# An antibody Fv against a DUF3846 domain-containing protein

The starting design is an antibody Fv that meets its target, a DUF3846 domain-containing protein, mainly through CDR-H3, CDR-L1 and CDR-L2. CDR-H3 lays aromatic rings on a largely hydrophobic patch, CDR-L1 covers the end of a helix, and CDR-L2 runs alongside a strand. All structures and binding outcomes here are computed predictions, not measurements.

Target: MNDSKIKVLLVEPEKYPKEIVIDDSLEAMQEVVGGDIEEYMPYDDDVAIICNEEGKMRGLPLNRAVYVQDNDKKEMVDIICGKFFICYAPPESESFQSLPDDMMKKYKEQFKYPERFSKDVGGNIVAEPFKPKSKDYER

Starting design: VH: EVQLVQSGAEVKKPGSSVKVSCKASGYTFTSYVIHWVRQAPGQGLEWIGEIIPLNGNTNYNQKFKDRATLTVDKSTSTAYMELSSLRSEDTAVYYCARSELEFEFIKSFDIWGQGTLVTVSS VL: DIQMTQSPSSVSASVGDRVTITCKASQGVYKYLAWYQQKPGKSPKLLIYAANLYISGVPSRFSDSGSGTDFTLTISSLQPEDFATYFCQQVYSYPFTFGGGTKVEIK

Computed backbone of the complex, before any changes:
């Protein structure tokens, strides 16, 4: 059953996220992110962000900030560069799996709006959500 | 206010050394990389090297590797650049500047010191 | 070392003019390029970082384009405070090299 497909959440710079189906293969994952893959698991859920291993080094576009909740405050702990997708990665499995429907809904809402990044007067990196137009989405 | 304040102008003889200081204030010193850049009169900018105050790690422009030494004093939030075996072509304004360490792939020199003129003449 | 070739070396312009400055890298630097403004007797000031990062306090008349080897800084409508020297810098590969500068002067 290694010809099976997995359903994942695709997140691209300046676009709304979307559900896609990809082959359960390294080659398909590499094609999505445009190079070798990196697994990043910043959340309590058993989900993995799959991104380009060299995205930061190659200067791929700043895509989305990653926040973690600390008490009443969100803290930005990373910025993902380039395209990425979110899949299910339970600790007992050696393979990535389709994102469950409840997780798909959760992370689609979390990453709903693309972000613009700026450096403020104090030198802090700030990410602000924005609503792209539908034809901007296709470009 | 975020600032980098440098030591005053220096006049040096060929063959001597100079040590320029760069005192940081208004931000967490160990959260940024400190760079050193020079500008000869009427000329462009030349990167000398960088130092990471958190751990003391350095990267040098190969051109200066044998003559430049970058150090920090974390207790005073001060960076130092020492340049030895001075020549007349080392006459320049020397700047310190910082870049983000936490997101170091965003390497922008957002705050610069005011510059230190080093004049090398016999 | 990655050589940054900047052109023109100077430009004479009037208030309201559109000014375009180019910067060419000797090898690809992706989007790891920054633009600085420097006024006489002052340190450089960061204007633009090309990896879709905006700098607070920089007027919208400053824009950039390009990736890889060919980069452009545009001032859409020159203002009196924009008469300065402009530098590009690649921050992709050590050593971080600068362009030779472009002096924008009053015509």
């Amino acid at each position: 059953m290694n010809d099976s497909k997995i359903k994942v959440l695709l997140v691209e710079p300046e676009k709304y996220p979307k559900e896609i189906v990809i082959d359960d293969s390294l080659e398909a994952m590499q094609e999505v992110v445009g190079g070798d893959i990196e697994e990043y698991m910043p959340y309590d859920d058993d989900v993995a962000i799959i991104c380009n291993e060299e995205g930061k080094m190659r200067g791929l576009p700043l895509n989305r900030a990653v926040y973690v909740q600390d008490n009443d405050k969100k803290e930005m702990v990373d910025i993902i560069c380039g395209k990425f997708f979110i899949c299910y990665a339970p600790p007992e499995s050696e393979s990535f799996q389709s994102l469950p429907d409840d997780m798909m809904k959760k992370y689609k809402e979390q990453f709903k709006y693309p972000e613009r990044f700026s450096k403020d007067v104090g030198g802090n990196i700030v990410a602000e959500p924005f609503k792209p137009k539908s034809k901007d989405y296709e470009r | 206010e975020v600032q980098l304040v440098q030591s005053g102008a220096e006049v040096k003889k060929p063959g001597s050394s100079v040590k320029v200081s760069c005192k940081a204030s208004g931000y967490t010193f160990t959260s940024y990389v400190i760079h050193w850049v020079r500008q000869a009169p009427g000329q462009g900018l030349e990167w000398i090297g960088e130092i990471i105050p958190l751990n003391g790690n350095t990267n040098y422009n190969q051109k200066f590797k044998d003559r430049a030494t970058l150090t920090v004093d974390k207790s005073t939030s001060t960076a130092y650049m020492e340049l030895s075996s001075l020549r007349s072509e080392d006459t320049a304004v020397y700047y310190c500047a910082r870049s983000e360490l936490e997101f170091e792939f965003i390497k922008s020199f957002d705050i610069w010191g005011q510059g230190t003129l080093v004049t090398v003449s016999s | 070392d990655i050589q940054m070739t900047q052109s023109p070396s100077s430009v004479s312009a009037s208030v309201g003019d559109r000014v375009t400055i180019t910067c060419k890298a000797s090898q690809g630097v992706y989007k790891y390029l920054a633009w600085y403004q420097q006024k006489p007797g002052k340190s450089p000031k960061l204007l633009i970082y090309a990896a879709n990062l905006y700098i607070s306090g920089v007027p919208s008349r400053f824009s950039d384009s390009g990736s890889g080897t060919d980069f452009t800084l545009t001032i859409s409508s020159l203002q009196p405070e924009d008469f300065a020297t402009y530098f590009c810098q690649q921050v992709y590969s050590y050593p971080f090299t600068f362009g030779g500068g472009t002096k924008v002067e009053i015509k």

Residues are numbered sequentially along each chain, not by an antibody scheme. Each mutant is made from, and compared with, the incumbent: the best design so far.

## CDR-H3 and the light-chain loops

Problem: Heavy-chain Arg98 hydrogen-bonds to the backbone of target Gly122, heavy-chain Asp110 forms a salt bridge with target Lys119, and light-chain Asn52 hydrogen-bonds to the backbone of target Leu62. Would a mutant with heavy-chain p.Arg98Thr and p.Asp110Gln plus light-chain p.Asn52Ile beat the incumbent?

Solution: Probably not; it is predicted to fall far short. No reliable pose emerges. Lost polar contacts may be responsible, but no edit can be singled out.

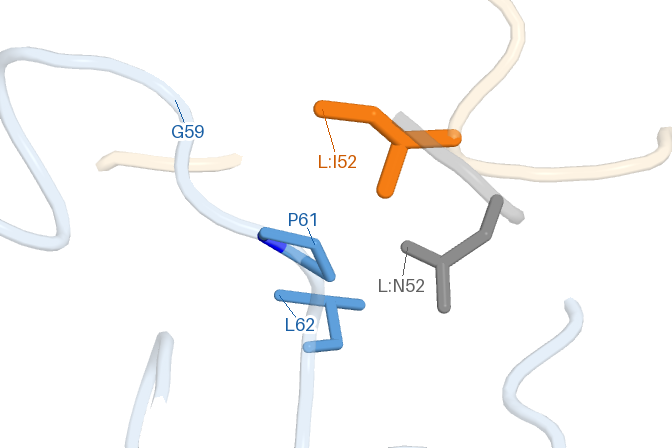
Light-chain p.Asn52Ile, with the old side chain gray, the new one orange, and target Gly59, Pro61 and Leu62 blue. Throughout, dashed lines are the polar contacts of just the one model drawn; the discussion ignores those that don't recur across predictions.

Problem: Heavy-chain Phe105 rests against target Lys56, Leu62, Ile79 and Cys81. Light-chain Tyr54 lies along target Arg116 to Lys119, and light-chain Tyr92 grazes target Met57. Judge heavy-chain p.Phe105Ile with light-chain p.Tyr54Val and p.Tyr92Phe: does binding drop?

Solution: Yes, predicted binding drops steeply. The mutant cannot be placed with confidence, leaving each edit's share unknown.

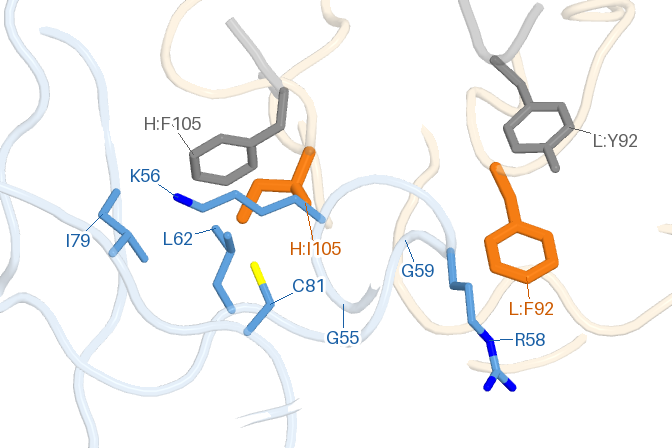
Heavy-chain p.Phe105Ile and light-chain p.Tyr92Phe near target Lys56, Leu62, Ile79 and Cys81.

Problem: If heavy-chain p.Phe105Leu alone replaces the ring beside target Leu62 and Ile79, does the Fv lose grip?

Solution: Yes, its modelled grip loosens greatly, and its placement is uncertain. Leucine is also hydrophobic, so this site probably needs the ring's reach or flat shape.

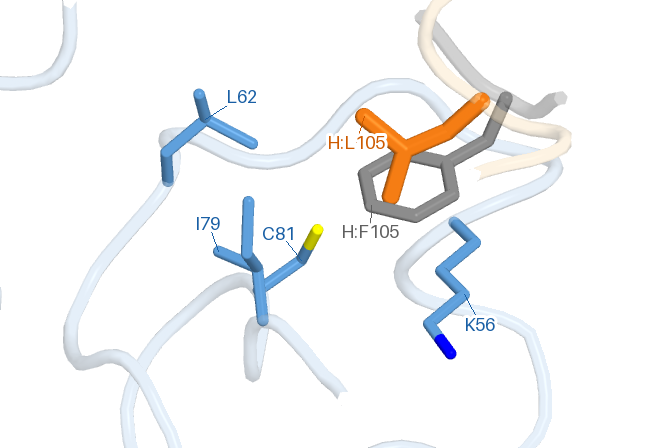
Heavy-chain p.Phe105Leu among target Lys56, Leu62, Ile79 and Cys81.

Problem: Heavy-chain Ser108 hydrogen-bonds to target Lys119, while heavy-chain Phe105 and light-chain Asn52 both touch target Leu62. Do heavy-chain p.Phe105Asp and p.Ser108Gly with light-chain p.Asn52Asp improve complementarity?

Solution: No, computed binding worsens sharply, without a dependable pose. Burying charge against hydrophobic residues is one plausible cost.

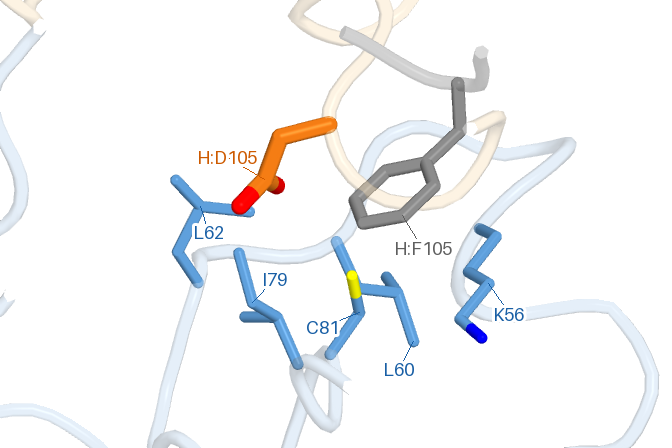
Heavy-chain p.Phe105Asp, laid onto the incumbent's pose, near target Lys56, Leu62 and Ile79.

Problem: Light-chain Tyr30, Asn52 and Tyr54 touch target Arg58, Leu62 and Arg116, respectively. Would light-chain p.Tyr30Leu, p.Asn52Ser and p.Tyr54Arg together beat the incumbent?

Solution: Probably not; expected binding is far weaker. No trustworthy contacts are available, though the new arginine might repel target Arg116.

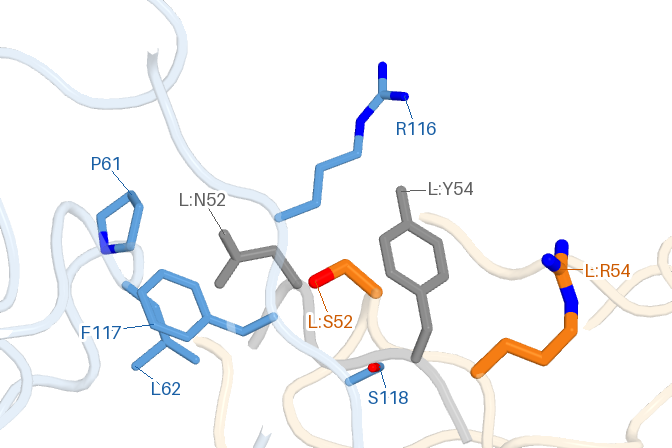
Light-chain p.Tyr54Arg and p.Asn52Ser, laid onto the incumbent's pose, near target Leu62, Arg116 and Ser118.

Problem: Heavy-chain Ser108 and Asp110 and the backbone of light-chain Tyr54 all engage target Lys119. Judge heavy-chain p.Ser108Gln and p.Asp110Glu with light-chain p.Tyr54Ile: does binding drop?

Solution: No, predicted binding climbs, and this mutant becomes the incumbent. Heavy-chain Glu110 keeps the salt bridge, heavy-chain Gln108 only brushes the lysine, and light-chain Ile54 retains the strand contacts. Glutamate's reach or isoleucine's preference for strands may help, but their effects are not separated.

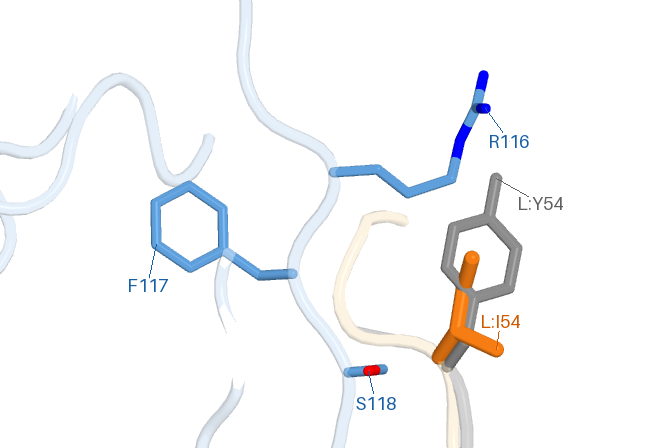
Light-chain p.Tyr54Ile beside target Arg116, Phe117 and Ser118.

## CDR-L1 at the target helix

Problem: Light-chain Tyr32 hydrogen-bonds to the backbone of target Lys56 and leans on target Met57. With light-chain p.Tyr32Leu, does the Fv lose grip?

Solution: No, its modelled grip tightens, and the edit is carried forward. The leucine nestles against target Met57, Arg58 and Gly59. Light-chain Lys31 gains a backbone hydrogen bond with target Arg58, and light-chain Ser56 reaches target Val121. The smaller side chain probably lets the loop settle closer.

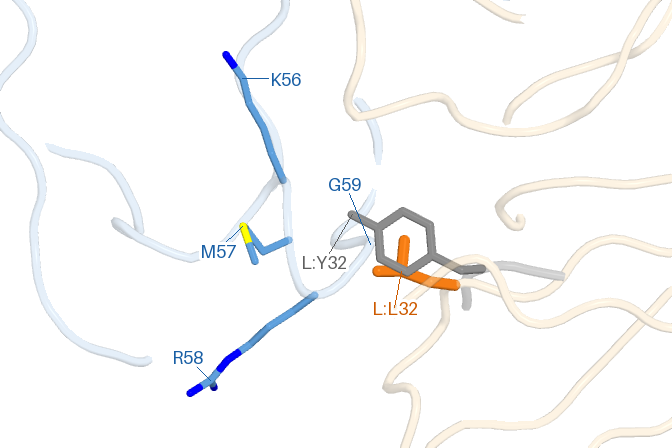
Light-chain p.Tyr32Leu beside target Lys56, Met57, Arg58 and Gly59.

## The target strand and the neighbouring hydrophobic patch

Problem: Heavy-chain Glu100 forms a salt bridge with target Lys119 and touches target Ile125. Does heavy-chain p.Glu100Trp improve complementarity?

Solution: No, computed binding is far worse. No convincing pose is found; a bulky neutral ring presumably cannot replace the charge pair.

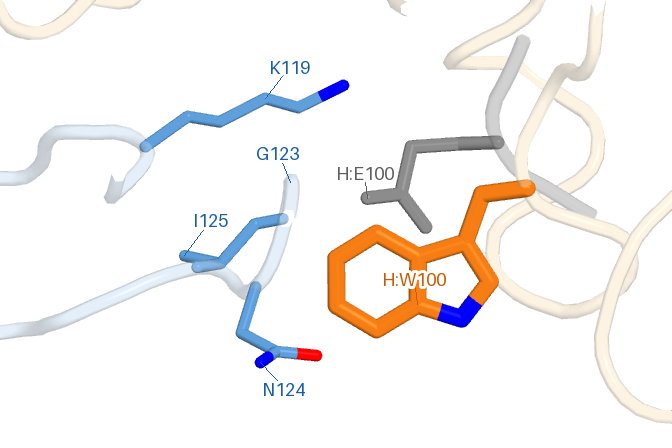
Heavy-chain p.Glu100Trp near target Lys119 and Ile125.

Problem: Light-chain Asn52 sits against target Pro61 and Leu62, hydrogen-bonding to the latter's backbone. Would light-chain p.Asn52Ile alone beat the incumbent?

Solution: Probably not; it is predicted to trail far behind, with its position unresolved. Isoleucine's side chain cannot form that hydrogen bond, which likely explains the loss.

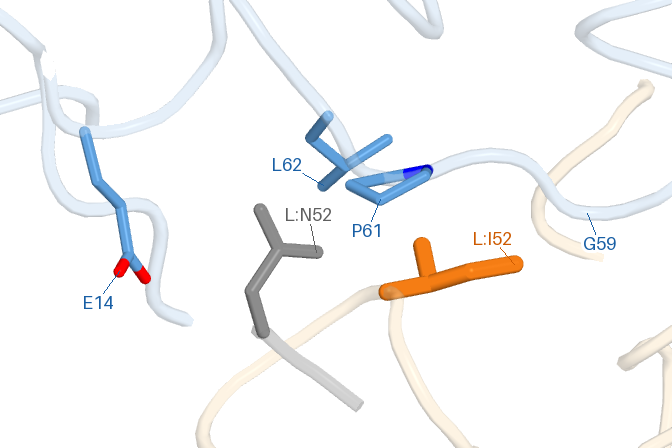
Light-chain p.Asn52Ile, laid onto the incumbent's pose, near target Pro61 and Leu62.

Problem: Heavy-chain Glu102 skims target Met76 and Val77, heavy-chain Phe105 touches target Lys56, Ile79 and Cys81, and light-chain Ser56 follows target Lys119 to Val121. Judge heavy-chain p.Glu102Asn and p.Phe105Tyr with light-chain p.Ser56Ala: does binding drop?

Solution: Yes, predicted binding drops heavily. The asparagine makes no lasting contact, the alanine keeps serine's contacts, and the tyrosine hydrogen-bonds to target Asp78 and the backbone of target Ile79. Light-chain Tyr92 gains contact with target Met57, but light-chain Lys31 loses its bond to target Arg58. The added hydroxyl may shift the Fv, though it is not tested alone.

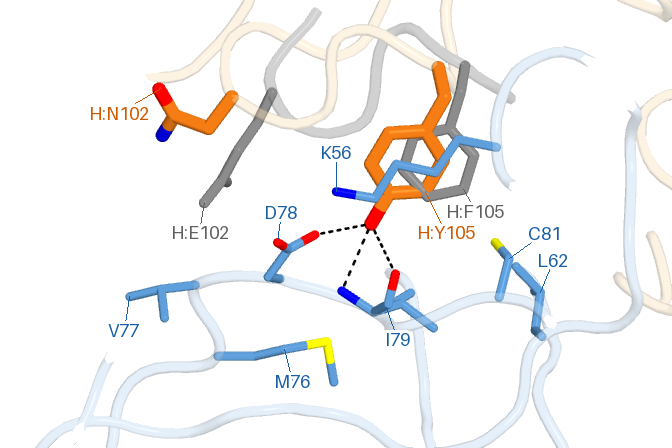
Heavy-chain p.Phe105Tyr and p.Glu102Asn near target Lys56, Met76, Asp78 and Ile79.

Problem: Light-chain Ser56 pairs backbones with target Lys119 and touches target Asp120 and Val121. With light-chain p.Ser56Asn, does the Fv lose grip?

Solution: No, its expected grip is about the same, and the incumbent stays. Asparagine only grazes those residues, suggesting some tolerance at this end of the strand.

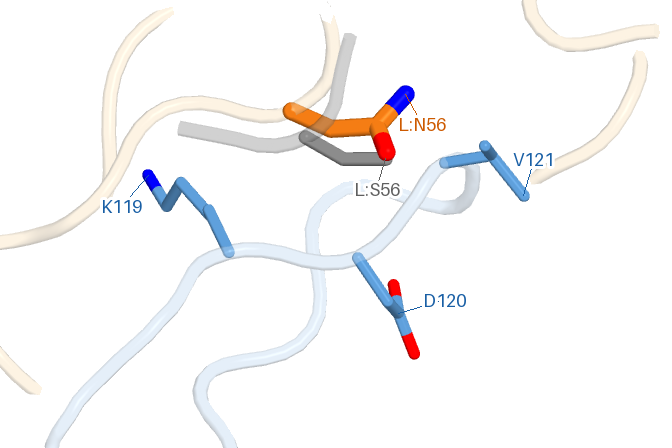
Light-chain p.Ser56Asn beside target Lys119, Asp120 and Val121.

Problem: Light-chain Leu53 sits between target Leu62 and target Phe117 to Lys119. Heavy-chain Phe105 covers target Ile79, and light-chain Asn52 bonds to target Leu62. Does heavy-chain p.Phe105Val with light-chain p.Asn52Asp and p.Leu53Phe improve complementarity?

Solution: No, modelled binding worsens greatly, and no pose is credible. Removing the heavy-chain ring could suffice, so the effect at light-chain 53 remains unclear.

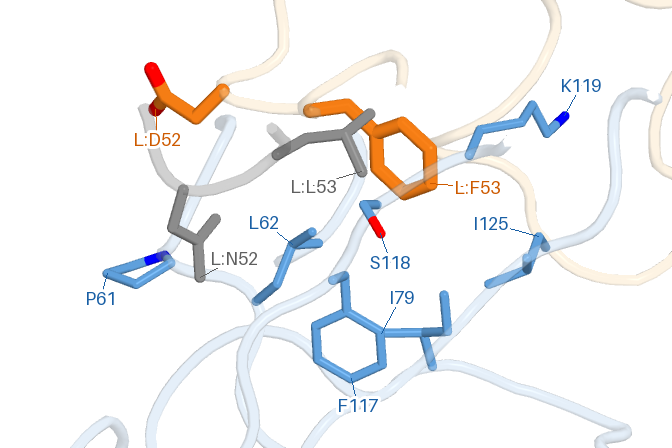
Light-chain p.Leu53Phe and p.Asn52Asp near target Pro61, Leu62 and Phe117.

Problem: Heavy-chain Gln108 makes only glancing contact with target Lys119. Would heavy-chain p.Gln108Ser, restoring the starting residue, beat the incumbent?

Solution: Most likely, yes; predicted binding improves, and the edit is kept. The serine has no consistent target contact, so the contacts do not explain the gain. An edit that arrives in a successful combination need not be helpful itself.

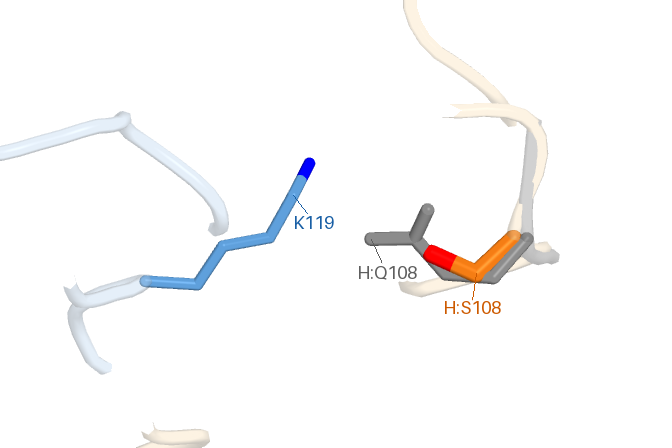
Heavy-chain p.Gln108Ser near target Lys119.

Problem: In this new incumbent, heavy-chain Glu100 still pairs with target Lys119 and touches target Ile125. Judge heavy-chain p.Glu100Trp here: does binding drop?

Solution: Yes, computed binding falls a long way. Tryptophan lies against target Gly123, Asn124 and Ile125 and hydrogen-bonds to the glycine's backbone. The salt bridge disappears, as do light-chain contacts from Lys31 to target Gly59 and from Ser56 to target Val121. The new packing apparently cannot repay these losses.

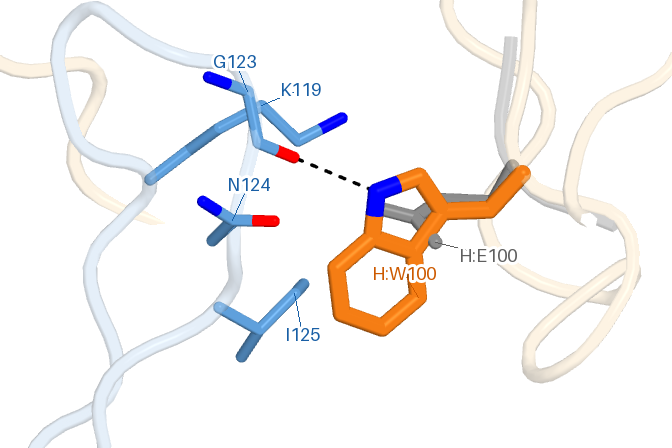
Heavy-chain p.Glu100Trp beside target Lys119, Gly123, Asn124 and Ile125.

## Light-chain backbone contacts and the base of CDR-H3

Problem: Light-chain Ile54 touches target Arg116 and Ser118 and pairs backbones with target Phe117 and Lys119. With light-chain p.Ile54Trp, does the Fv lose grip?

Solution: No, its predicted grip is roughly unchanged, and isoleucine stays. Tryptophan keeps the same contacts, while light-chain Leu32 picks up target Gly59 and light-chain Ser56 releases target Val121. The backbone pairing seems to leave room for a large side chain.

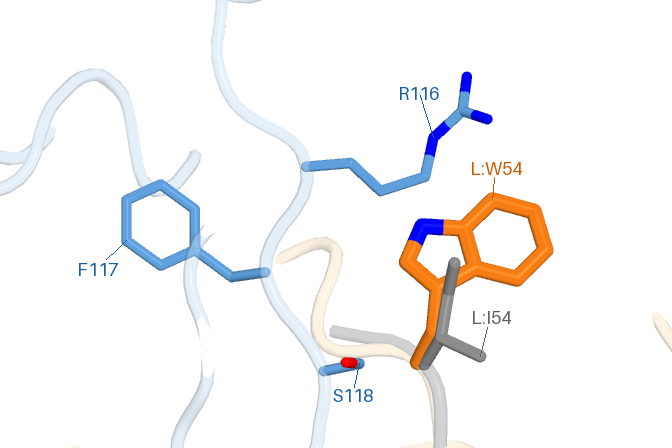
Light-chain p.Ile54Trp beside target Arg116, Phe117 and Ser118.

Problem: Light-chain Lys31 shares a backbone hydrogen bond with target Arg58 and touches target Gly59. Does light-chain p.Lys31Glu improve complementarity?

Solution: No, modelled binding is about level, and the incumbent stands. Both contacts persist, and light-chain Leu32 also meets target Gly59. Reversing the charge probably matters little because the bond uses the backbone.

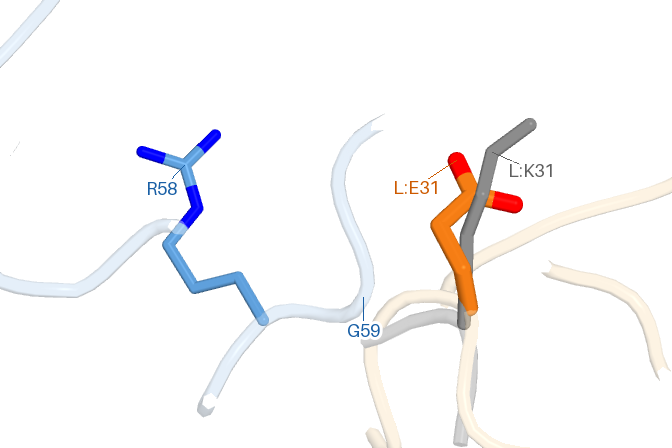
Light-chain p.Lys31Glu beside target Arg58 and Gly59.

Problem: Heavy-chain Arg98 bonds to target Gly122, heavy-chain Glu110 pairs with target Lys119, and light-chain Leu53 spans target Leu62 and the strand. Would heavy-chain p.Arg98Gln and p.Glu110Asp with light-chain p.Leu53Thr beat the incumbent?

Solution: Probably not; expected binding is far poorer, with no secure placement. Each side chain is shorter and may fail to reach its partner, but the individual costs are unknown.

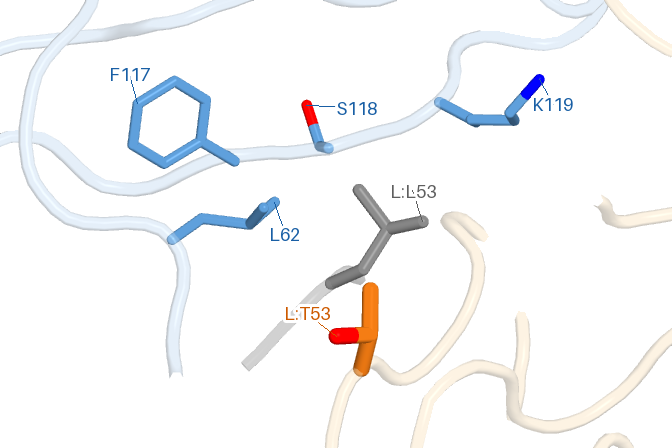
Light-chain p.Leu53Thr, laid onto the incumbent's pose, near target Leu62, Phe117 and Lys119.

## The whole interface

The best design carries heavy-chain p.Asp110Glu with light-chain p.Tyr32Leu and p.Tyr54Ile. Its predicted binding is far better than the starting design's, and its interface is modelled with moderate confidence.

Final design: VH: EVQLVQSGAEVKKPGSSVKVSCKASGYTFTSYVIHWVRQAPGQGLEWIGEIIPLNGNTNYNQKFKDRATLTVDKSTSTAYMELSSLRSEDTAVYYCARSELEFEFIKSFEIWGQGTLVTVSS VL: DIQMTQSPSSVSASVGDRVTITCKASQGVYKLLAWYQQKPGKSPKLLIYAANLIISGVPSRFSDSGSGTDFTLTISSLQPEDFATYFCQQVYSYPFTFGGGTKVEIK

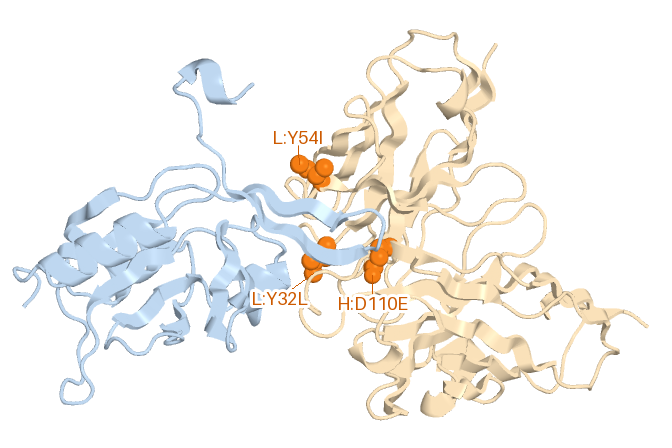
The final complex, with the target pale blue, the binder pale orange and side chains that differ from the start as orange spheres.

On the hydrophobic patch around target Ile79, the predictions favor phenylalanine at heavy-chain 105, alongside heavy-chain Phe103, which is never varied. Around target Lys119 they favor acidic partners, heavy-chain Glu100 and Glu110, with serine preferred to glutamine at heavy-chain 108. Heavy-chain Arg98 and light-chain Leu53 look worth keeping, although they are changed only in combinations.

On the light chain, the predictions favor leucine over tyrosine at 32, against the target helix, and asparagine at 52, to bond with the backbone of target Leu62. Light-chain 31, 54 and 56 hydrogen-bond through their backbones and accept some side-chain variety.

The edits to avoid, by these predictions, are shrinking the ring at heavy-chain 105 or trading the polar groups at heavy-chain 100 and light-chain 52 for hydrophobic bulk. Polar replacements at heavy-chain 105 are also suspect, though they appear only alongside other edits.